# A minibinder against a Breoghania phosphatase-family protein

A phenylalanine sits in a loop near the target's N terminus, offering its ring to a binder at a site that also includes tyrosines and several acidic side chains. The target is a protein tyrosine phosphatase family protein from Breoghania sp., possibly a single domain of it, and the binder has 85 residues.

Target sequence: MIKDIFNLRMVSSQYWTAGQPSEEQLADVAKEGFDLVLNIAPQDPRYSLEDEERTVKSLGMEYQLIPIDFKAPTLEDYDRVEAALLMAKDKRVFIHCAANYRVTTIFGCFAVNHLGWSQAEWDDFIADVWNISEFPIWVDYKAQLKHHVKELAK

Starting binder: NKIKKISPEILEFILKQYDSKEKKELLKAAVESGDENEYIKAFSLLTFKKPQKILKFTRKKDEEIYKGLLPVVHKVIENIVKNDQ

The predicted pose of the binder on its target:
């Protein structure tokens, strides 16, 4: 059941990343002891659960929705996800989008900035899920994120 | 890739998720061929939580069919993401 979650990556005991889970799979996530479900995909009836927030809260978890347009991700999108993850630093977080494409890129950046990951670990994390080079917007976005972190650190 | 022939009960449930005779015929063709690509085409016509309802029902009735349809649903989602570019 857990293994059937779309593109699931168990990064650590604290963080799991994935694509869109089913209602039954969210129940399995709750049983694992997760505290927060962070969804960064826009609502889209072709893959979204009808009322994911209600499902997650009924299972005793917190829910946040930070929708990020796959065609136009922004640095402000990253900043919002970063803030949510920092506020949840003492919680177990299940973060997902539709296919784990957005999440591997954005969470990987967070992991470089806050979890001691190398650039190579970020690159490998993305590549384990998708071929980002096929998506010029996301290649450019990843480069922007790398530069953005350097500017903040000065 | 070939998906195991589904039972009449599972077929009836899946057909109920479609709203036109034309779309139902596309699903029937996928079932007859067992071809994964034909299933992907047919499932791409579904919206809301209907693919999840199908997976839930199928798992209860035939886990081998469920395991065959799970990648179909995942590929549909992947295609949606890729086509938004």
């Amino acid at each position: 059941m857990i293994k059937d979650i779309f593109n699931l990556r168990m990064v650590s005991s604290q963080y799991w990343t994935a694509g869109q889970p089913s209602e039954e799979q969210l129940a399995d996530v709750a049983k694992e002891g997760f505290d927060l479900v962070l969804n960064i995909a826009p609502q889209d009836p072709r893959y979204s659960l009808e009322d994911e927030e209600r499902t997650v809260k009924s299972l005793g978890m917190e829910y946040q929705l930070i929708p990020i347009d796959f065609k136009a991700p922004t640095l402000e999108d990253y900043d919002r996800v970063e803030a949510a993850l920092l506020m949840a630093k003492d919680k177990r977080v299940f973060i997902h989008c539709a296919a784990n494409y957005r999440v591997t890129t954005i969470f990987g950046c967070f992991a470089v900035n806050h979890l001691g990951w190398s650039q190579a670990e970020w690159d490998d994390f993305i590549a384990d899920v998708w071929n980002i080079s096929e998506f010029p917007i996301w290649v450019d976005y990843k480069a922007q994120l790398k530069h953005h972190v350097k500017e903040l650190a000065k | 890739n070939k998906i195991k022939k589904i039972s009449p009960e599972i077929l009836e449930f899946i057909l109920k998720q479609y709203d036109s005779k034309e779309k139902k015929e596309l699903l029937k063709a996928a079932v007859e061929s067992g071809d994964e690509n034909e299933y992907i085409k047919a499932f791409s016509l579904l919206t809301f939580k209907k693919p999840q309802k199908i997976l839930k029902f199928t798992r209860k009735k035939d886990e081998e069919i469920y395991k065959g349809l799970l990648p179909v649903v995942h590929k549909v989602i992947e295609n949606i993401v890729k086509n938004d570019q």

All structures and outcomes here come from a structural model, so they are plausible predictions that no experiment has checked.

Binder helix 5 runs across target Asp4, Phe6, Tyr47, Phe70 and Tyr101, and ends in a short tail. Helix 4 meets the target around Ser22, Pro45 and Glu50. Every mutation is in the binder, and each mutant is compared with the baseline, the best design so far, which at first is the starting binder.

## Helix 5 and its tail

The first mutant combines Leu70 to Lys with Asp84 to Glu, and predicted binding is reduced. Lys70 still lies against target Asp4 and adds a salt bridge to it. In the tail, Asp84 pairs with target Arg46, despite the like charge of target Asp44 nearby, whereas the longer Glu84 finds no lasting partner. One ion pair is traded for another, and the baseline stays.

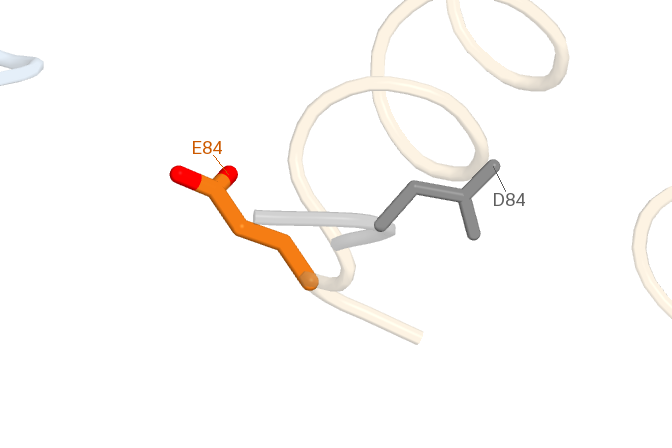
Asp84 to Glu, with the old binder laid onto the new pose, the old side chain gray and the new one orange; target residues, blue in these close-ups, are too distant to appear. The close-ups each come from a single predicted structure, whose polar contacts are dashed; the text counts only contacts that most of the models share.

His74 to Ser with Ile80 to Met is predicted to bind far worse. In the baseline, His74 rests on target Phe6 and Ile80 on target Arg46 and Tyr47. The model cannot place the mutant reliably, so its contacts are unknown. Serine is probably too small to cover the phenylalanine ring, and methionine replaces a compact branched group with a flexible one.

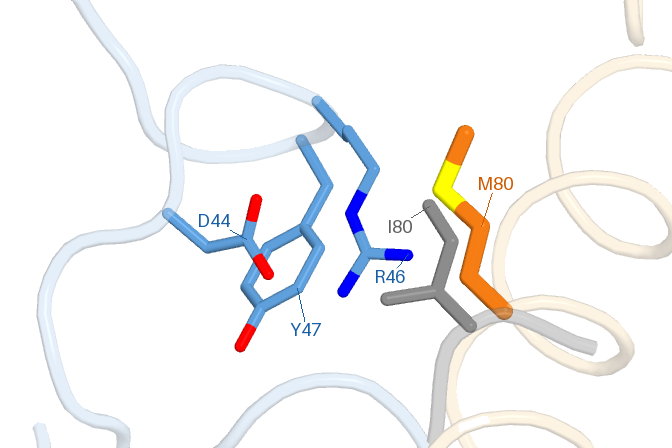
Ile80 to Met, with target Asp44, Arg46 and Tyr47.

At the same positions, His74 to Arg and Ile80 to Asp give a large predicted loss and no dependable pose. Aspartate might seem a match for target Arg46, but it lacks the nonpolar surface that isoleucine presents to target Tyr47. Arginine is long enough to reach target Phe6, so size alone may not be what position 74 needs.

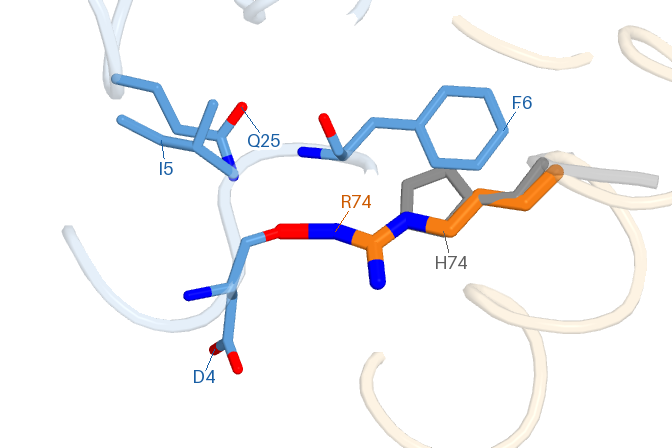
His74 to Arg, with target Asp4, Ile5, Phe6 and Gln25.

## Helix 4 and the contact with target Asp4

Thr47 to Val, in the loop before helix 4, together with Lys49 to Tyr scores far below the baseline. Thr47 only grazes target Pro45 and Arg46, while Val47 settles against that arginine, as does binder Pro51. Tyr49, however, gives up the lysine's salt bridge to target Glu50 and merely brushes target Pro45. The extra packing evidently does not compensate for whatever is lost.

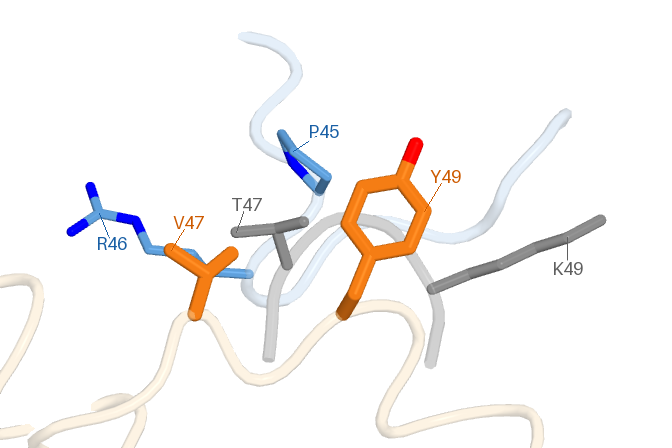
Lys49 to Tyr and Thr47 to Val, with target Pro45 and Arg46 and the old binder laid onto the new pose.

With Lys56 to Thr and Leu70 to Ile, the binder is predicted to bind more weakly. Position 56 stays at the fringe of target Glu24, Ile70 keeps the contact with target Asp4, and binder Arg59 comes to rest on target Glu24. These contacts do not explain the loss, though both new residues are beta-branched and generally less comfortable in a helix.

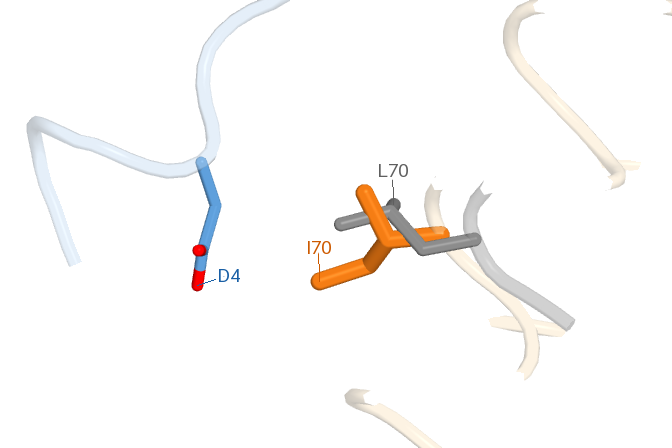
Leu70 to Ile, with target Asp4.

## The aromatic surface under helix 5

Ile77 to Ala plus Gln85 to Leu sharply reduces predicted binding. Ile77 fits among target Phe6, Tyr47 and Ala98, while the terminal Gln85 only skims target Phe70, Lys71 and Phe135. The mutant has no trustworthy pose. I suspect the alanine, which would leave a hollow in the middle of the hydrophobic contact, but the pair does not isolate it.

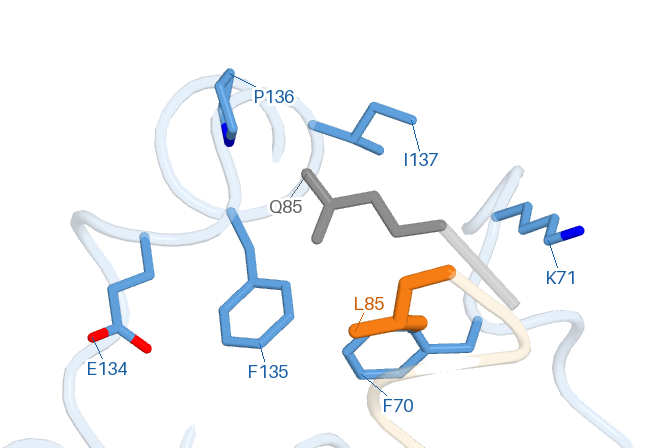
Gln85 to Leu, with target Phe70, Lys71 and Glu134 through Ile137.

His74 to Ala and Gln85 to Lys are predicted to bind much worse, and the placement is uncertain. Alanine would uncover target Phe6, and lysine would bring positive charge near target Lys71. Since Gln85 has so little contact to lose, the missing histidine ring seems the likelier cause.

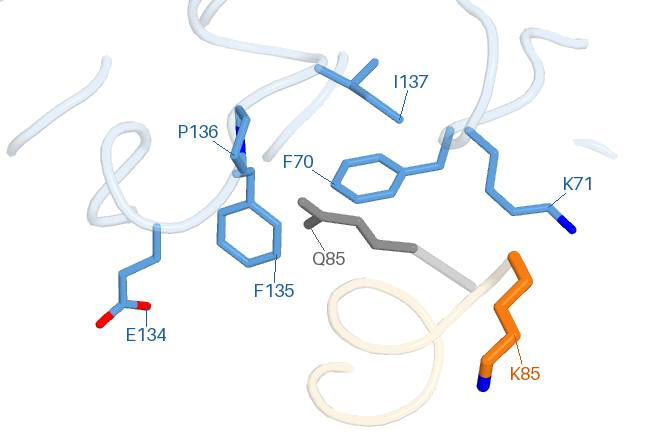
Gln85 to Lys, laid onto the earlier design's pose, with target Phe70, Lys71 and Glu134 through Ile137.

Pairing Ile80 to Met with Asp84 to Asn brings a large predicted loss. Both original residues engage target Arg46, one by packing and the other by charge, and asparagine cannot form the salt bridge. The model settles on no convincing arrangement, and His74 is intact here, so this end of the helix appears to matter in its own right.

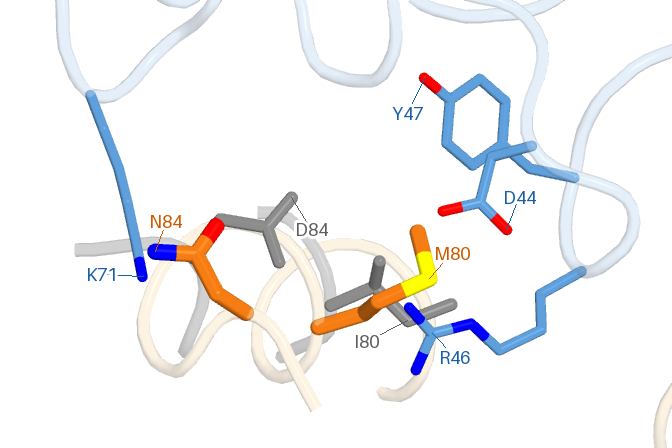
Ile80 to Met and Asp84 to Asn, with target Asp44, Arg46, Tyr47 and Lys71.

## Across both interface helices

Thr47 to Val with Leu70 to Glu scores far below the baseline. Val47 and Pro51 again meet target Arg46, but Glu70 puts a carboxylate beside target Asp4. Binder Lys56 gains a salt bridge to target Glu23, while Gln52 leaves target Ser22. Charge repulsion is a reasonable explanation, although Val47 is now shared by two poor mutants and may contribute.

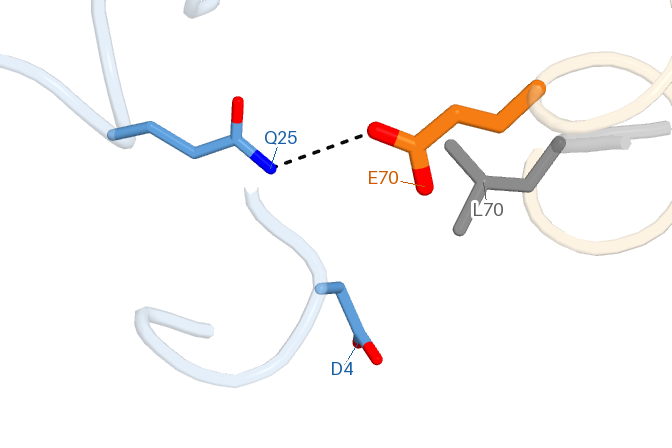
Leu70 to Glu, with target Asp4 and Gln25.

For Phe48 to Ile with Lys82 to Pro, predicted binding is greatly reduced. Baseline Phe48 lies against target Pro45 and makes a backbone-to-backbone hydrogen bond with it, while Lys82 lies along target Tyr101 and Phe135. No reliable pose emerges for the mutant. Isoleucine removes a flat aromatic face, and proline probably disrupts the end of helix 5, so either could be responsible.

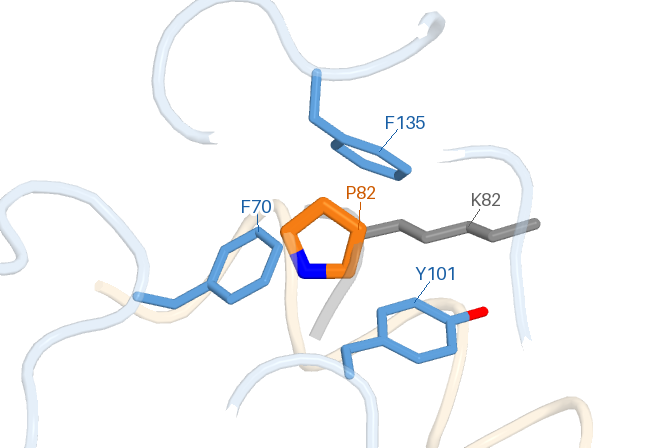
Lys82 to Pro, with target Phe70, Tyr101 and Phe135.

Gln52 to Ser and Ile80 to Trp are predicted to bind far more weakly. The short serine loses the glutamine's contact with target Ser22. Trp80 still touches target Arg46 but no longer Tyr47, so a bigger side chain reaches less of the site. Taken with methionine and aspartate, this suggests that position 80 depends on shape as well as hydrophobicity.

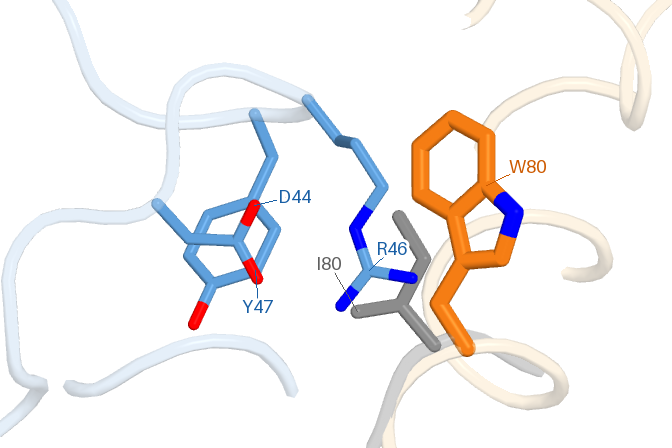
Ile80 to Trp, with target Asp44, Arg46 and Tyr47.

Gln52 to Asn and Glu78 to Gln, both conservative mutations, produce a large predicted loss. Asn52 contacts target Leu49 instead of Ser22. Gln78 keeps the hydrogen bond to target Tyr101 but comes off Phe6, and binder Lys56 gains a salt bridge to target Glu23. Both shorter replacements for Gln52 lose target Ser22, so reach may matter there.

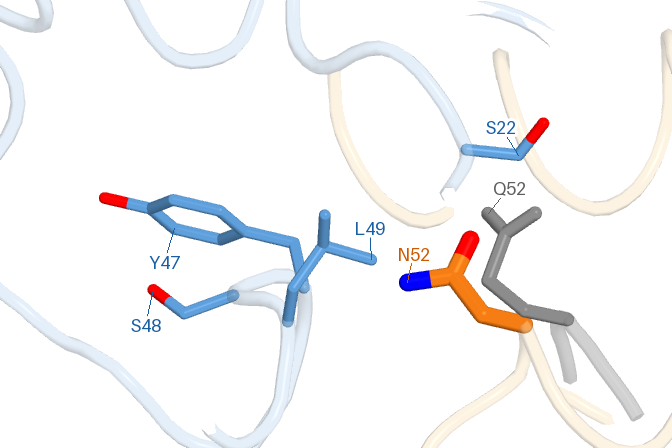
Gln52 to Asn, with target Ser22, Tyr47, Ser48 and Leu49.

Phe48 to Tyr with Leu70 to Lys is predicted to bind worse. Tyr48 preserves both the packing and the backbone hydrogen bond at target Pro45, and Lys70 again adds a salt bridge to target Asp4. The contacts offer no clear reason for the loss. Neither mutant carrying Lys70 beats the baseline, so complementing that aspartate is apparently not enough.

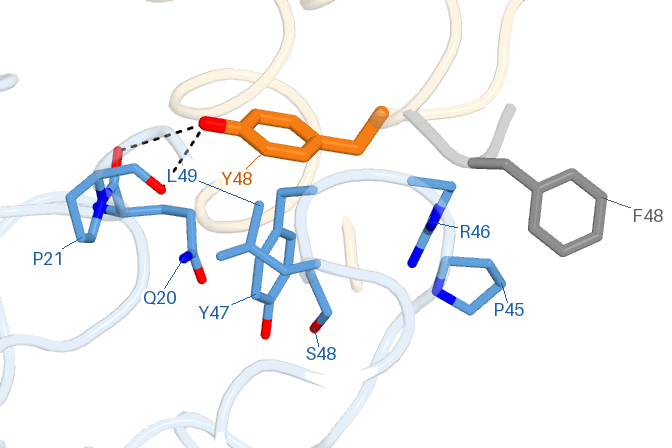
Phe48 to Tyr, with target Gln20, Pro21 and Pro45 through Leu49, and the old binder laid onto the new pose.

His74 to Arg with Val81 to Ala scores far below the baseline, with no credible pose. Val81 normally sits against target Phe70 and Tyr101, and alanine would remove much of that nonpolar surface while position 74 loses its ring. The starting binder remains the baseline.

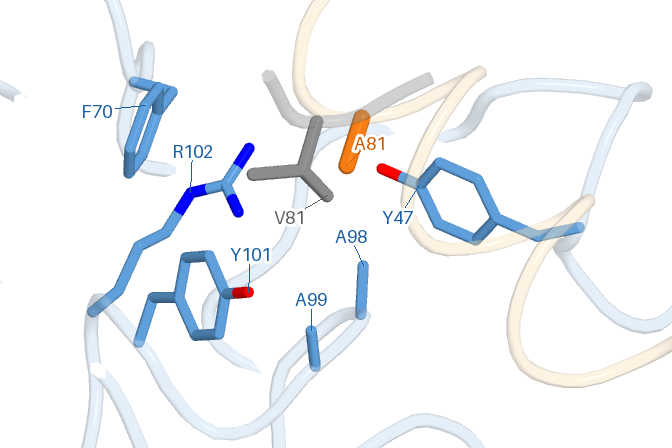
Val81 to Ala, laid onto the earlier design's pose, with target Tyr47, Phe70, Ala98, Ala99, Tyr101 and Arg102.

## Helix 4 and the surrounding scaffold

With Lys49 to Glu and Ile65 to Leu, predicted binding is improved. The salt bridge to target Glu50 disappears, and Glu49 sits near the like charges of target Glu23 and Glu50. In return it nestles against target Leu49 and Glu50 and hydrogen-bonds to the latter's backbone. That closer fit, which Tyr49 lacks, may outweigh the repulsion. Leu65, in helix 5, has no persistent target contact, like the isoleucine before it, but could act through the fold. Both mutations enter the baseline.

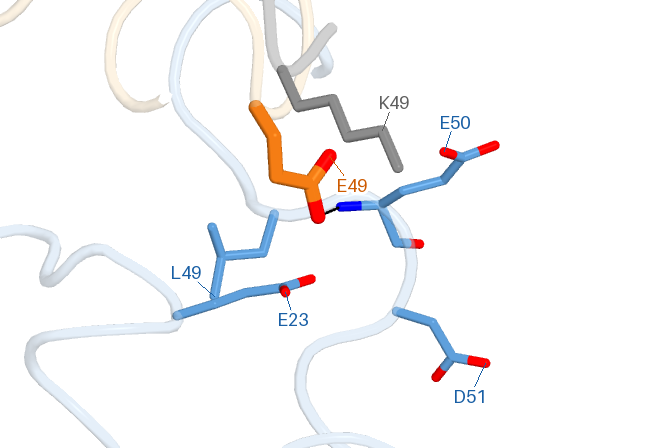
Lys49 to Glu, with target Glu23, Leu49, Glu50 and Asp51.

Leu27 to Ile, in helix 2, and Pro51 to Ala, in helix 4, give a predicted gain. Neither position holds a steady contact with the target before or after. What changes is binder Phe48, which shifts its packing from target Pro45 and Glu50 to Gln20, Pro21 and Ser22. Removing the proline may let helix 4 reseat the ring, though Ile27 could also contribute. Both are carried into the new baseline.

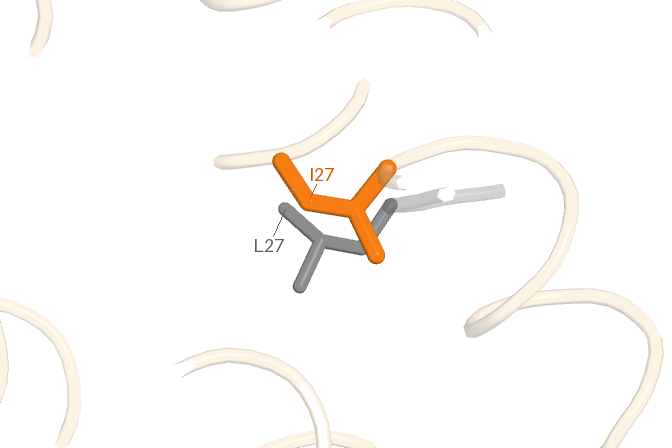
Leu27 to Ile, with no target residue near enough to be drawn.

## The chain ends and the contact with target Phe6

Ile3 to Val with Gln85 to Glu leaves predicted binding essentially unchanged. Position 3 is a loop residue with no regular target partner. Gln85, which in this baseline lightly touches target Asp44 and Arg46, becomes a glutamate whose backbone hydrogen-bonds to target Lys71. A bond at a presumably mobile terminus may be worth little, and neither mutation is kept.

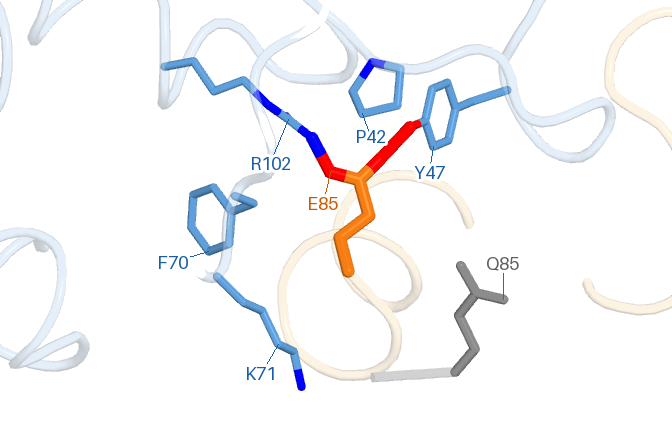
Gln85 to Glu, with target Pro42, Tyr47, Phe70, Lys71 and Arg102, and the old binder laid onto the new pose.

His74 to Gln with Asp84 to Ser is predicted to bind far worse. Gln74 abandons target Phe6 for hydrogen bonds to target Tyr101 and the backbone of Val129. Ser84 makes a backbone hydrogen bond to target Lys71, which Asp84 only grazes. The whole binder shifts: its Phe48 leaves target Pro21, Ser22 and Pro45 for Phe6 and the Arg46 backbone, and its Gln52 bonds to the backbone of target Gln20. I infer that His74 helps hold the binder in register, and the baseline stands.

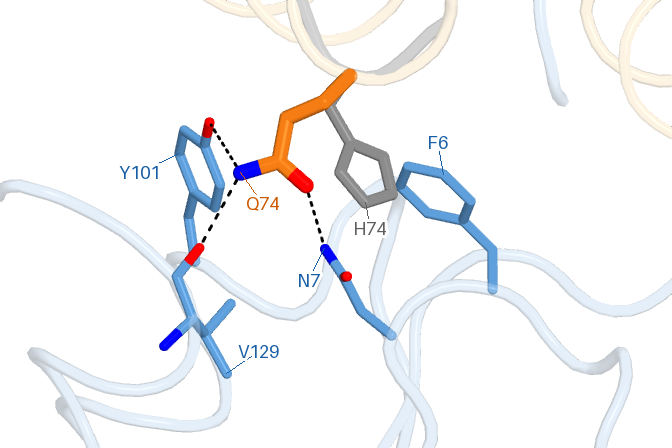
His74 to Gln, with target Phe6, Asn7, Tyr101 and Val129, and the old binder laid onto the new pose.

## The interface as a whole

The best design carries Leu27 to Ile, Lys49 to Glu, Pro51 to Ala and Ile65 to Leu. It is predicted to bind far better than the start, with a confidently modelled interface.

Final binder: NKIKKISPEILEFILKQYDSKEKKELIKAAVESGDENEYIKAFSLLTFEKAQKILKFTRKKDEELYKGLLPVVHKVIENIVKNDQ

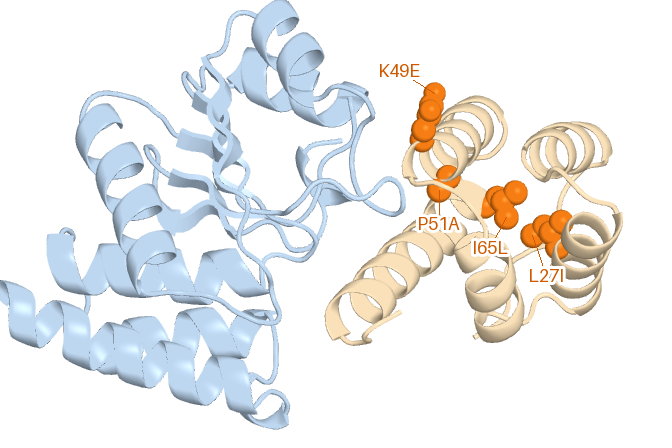
The final complex, with the target pale blue, the binder pale orange and the side chains that differ from the start as orange spheres.

The predictions favor keeping the contact face of helix 5, although paired mutations leave individual contributions uncertain. They favor histidine at 74 and glutamate at 78 against target Phe6, with compact, branched hydrophobic residues alongside: Ile77 among target Phe6, Tyr47 and Ala98, Ile80 on target Arg46 and Tyr47, and Val81 on target Phe70 and Tyr101. Binder Lys82 lays its long chain on target Tyr101 and Phe135, while Tyr66 and Leu70 cover target Asp4, the tyrosine adding a hydrogen bond.

On helix 4, they favor an aromatic Phe48 seated between target Gln20 through Ser22 and Tyr47 through Leu49, with its backbone bond to target Pro45 intact. Binder Gln52 reaches target Ser22, and the long basic Lys56 and Arg59 meet target Glu24, the arginine through a salt bridge. Glu49 is tolerated beside target Glu50, though its earlier packing and hydrogen bond are absent from the final model.

The predictions argue against replacing His74, shrinking Ile77 or Val81, reshaping Ile80, putting an acid at 70 or placing proline in helix 5. They favor preserving the fit to the target's aromatic residues and refining the scaffold behind it over adding isolated salt bridges or hydrogen bonds.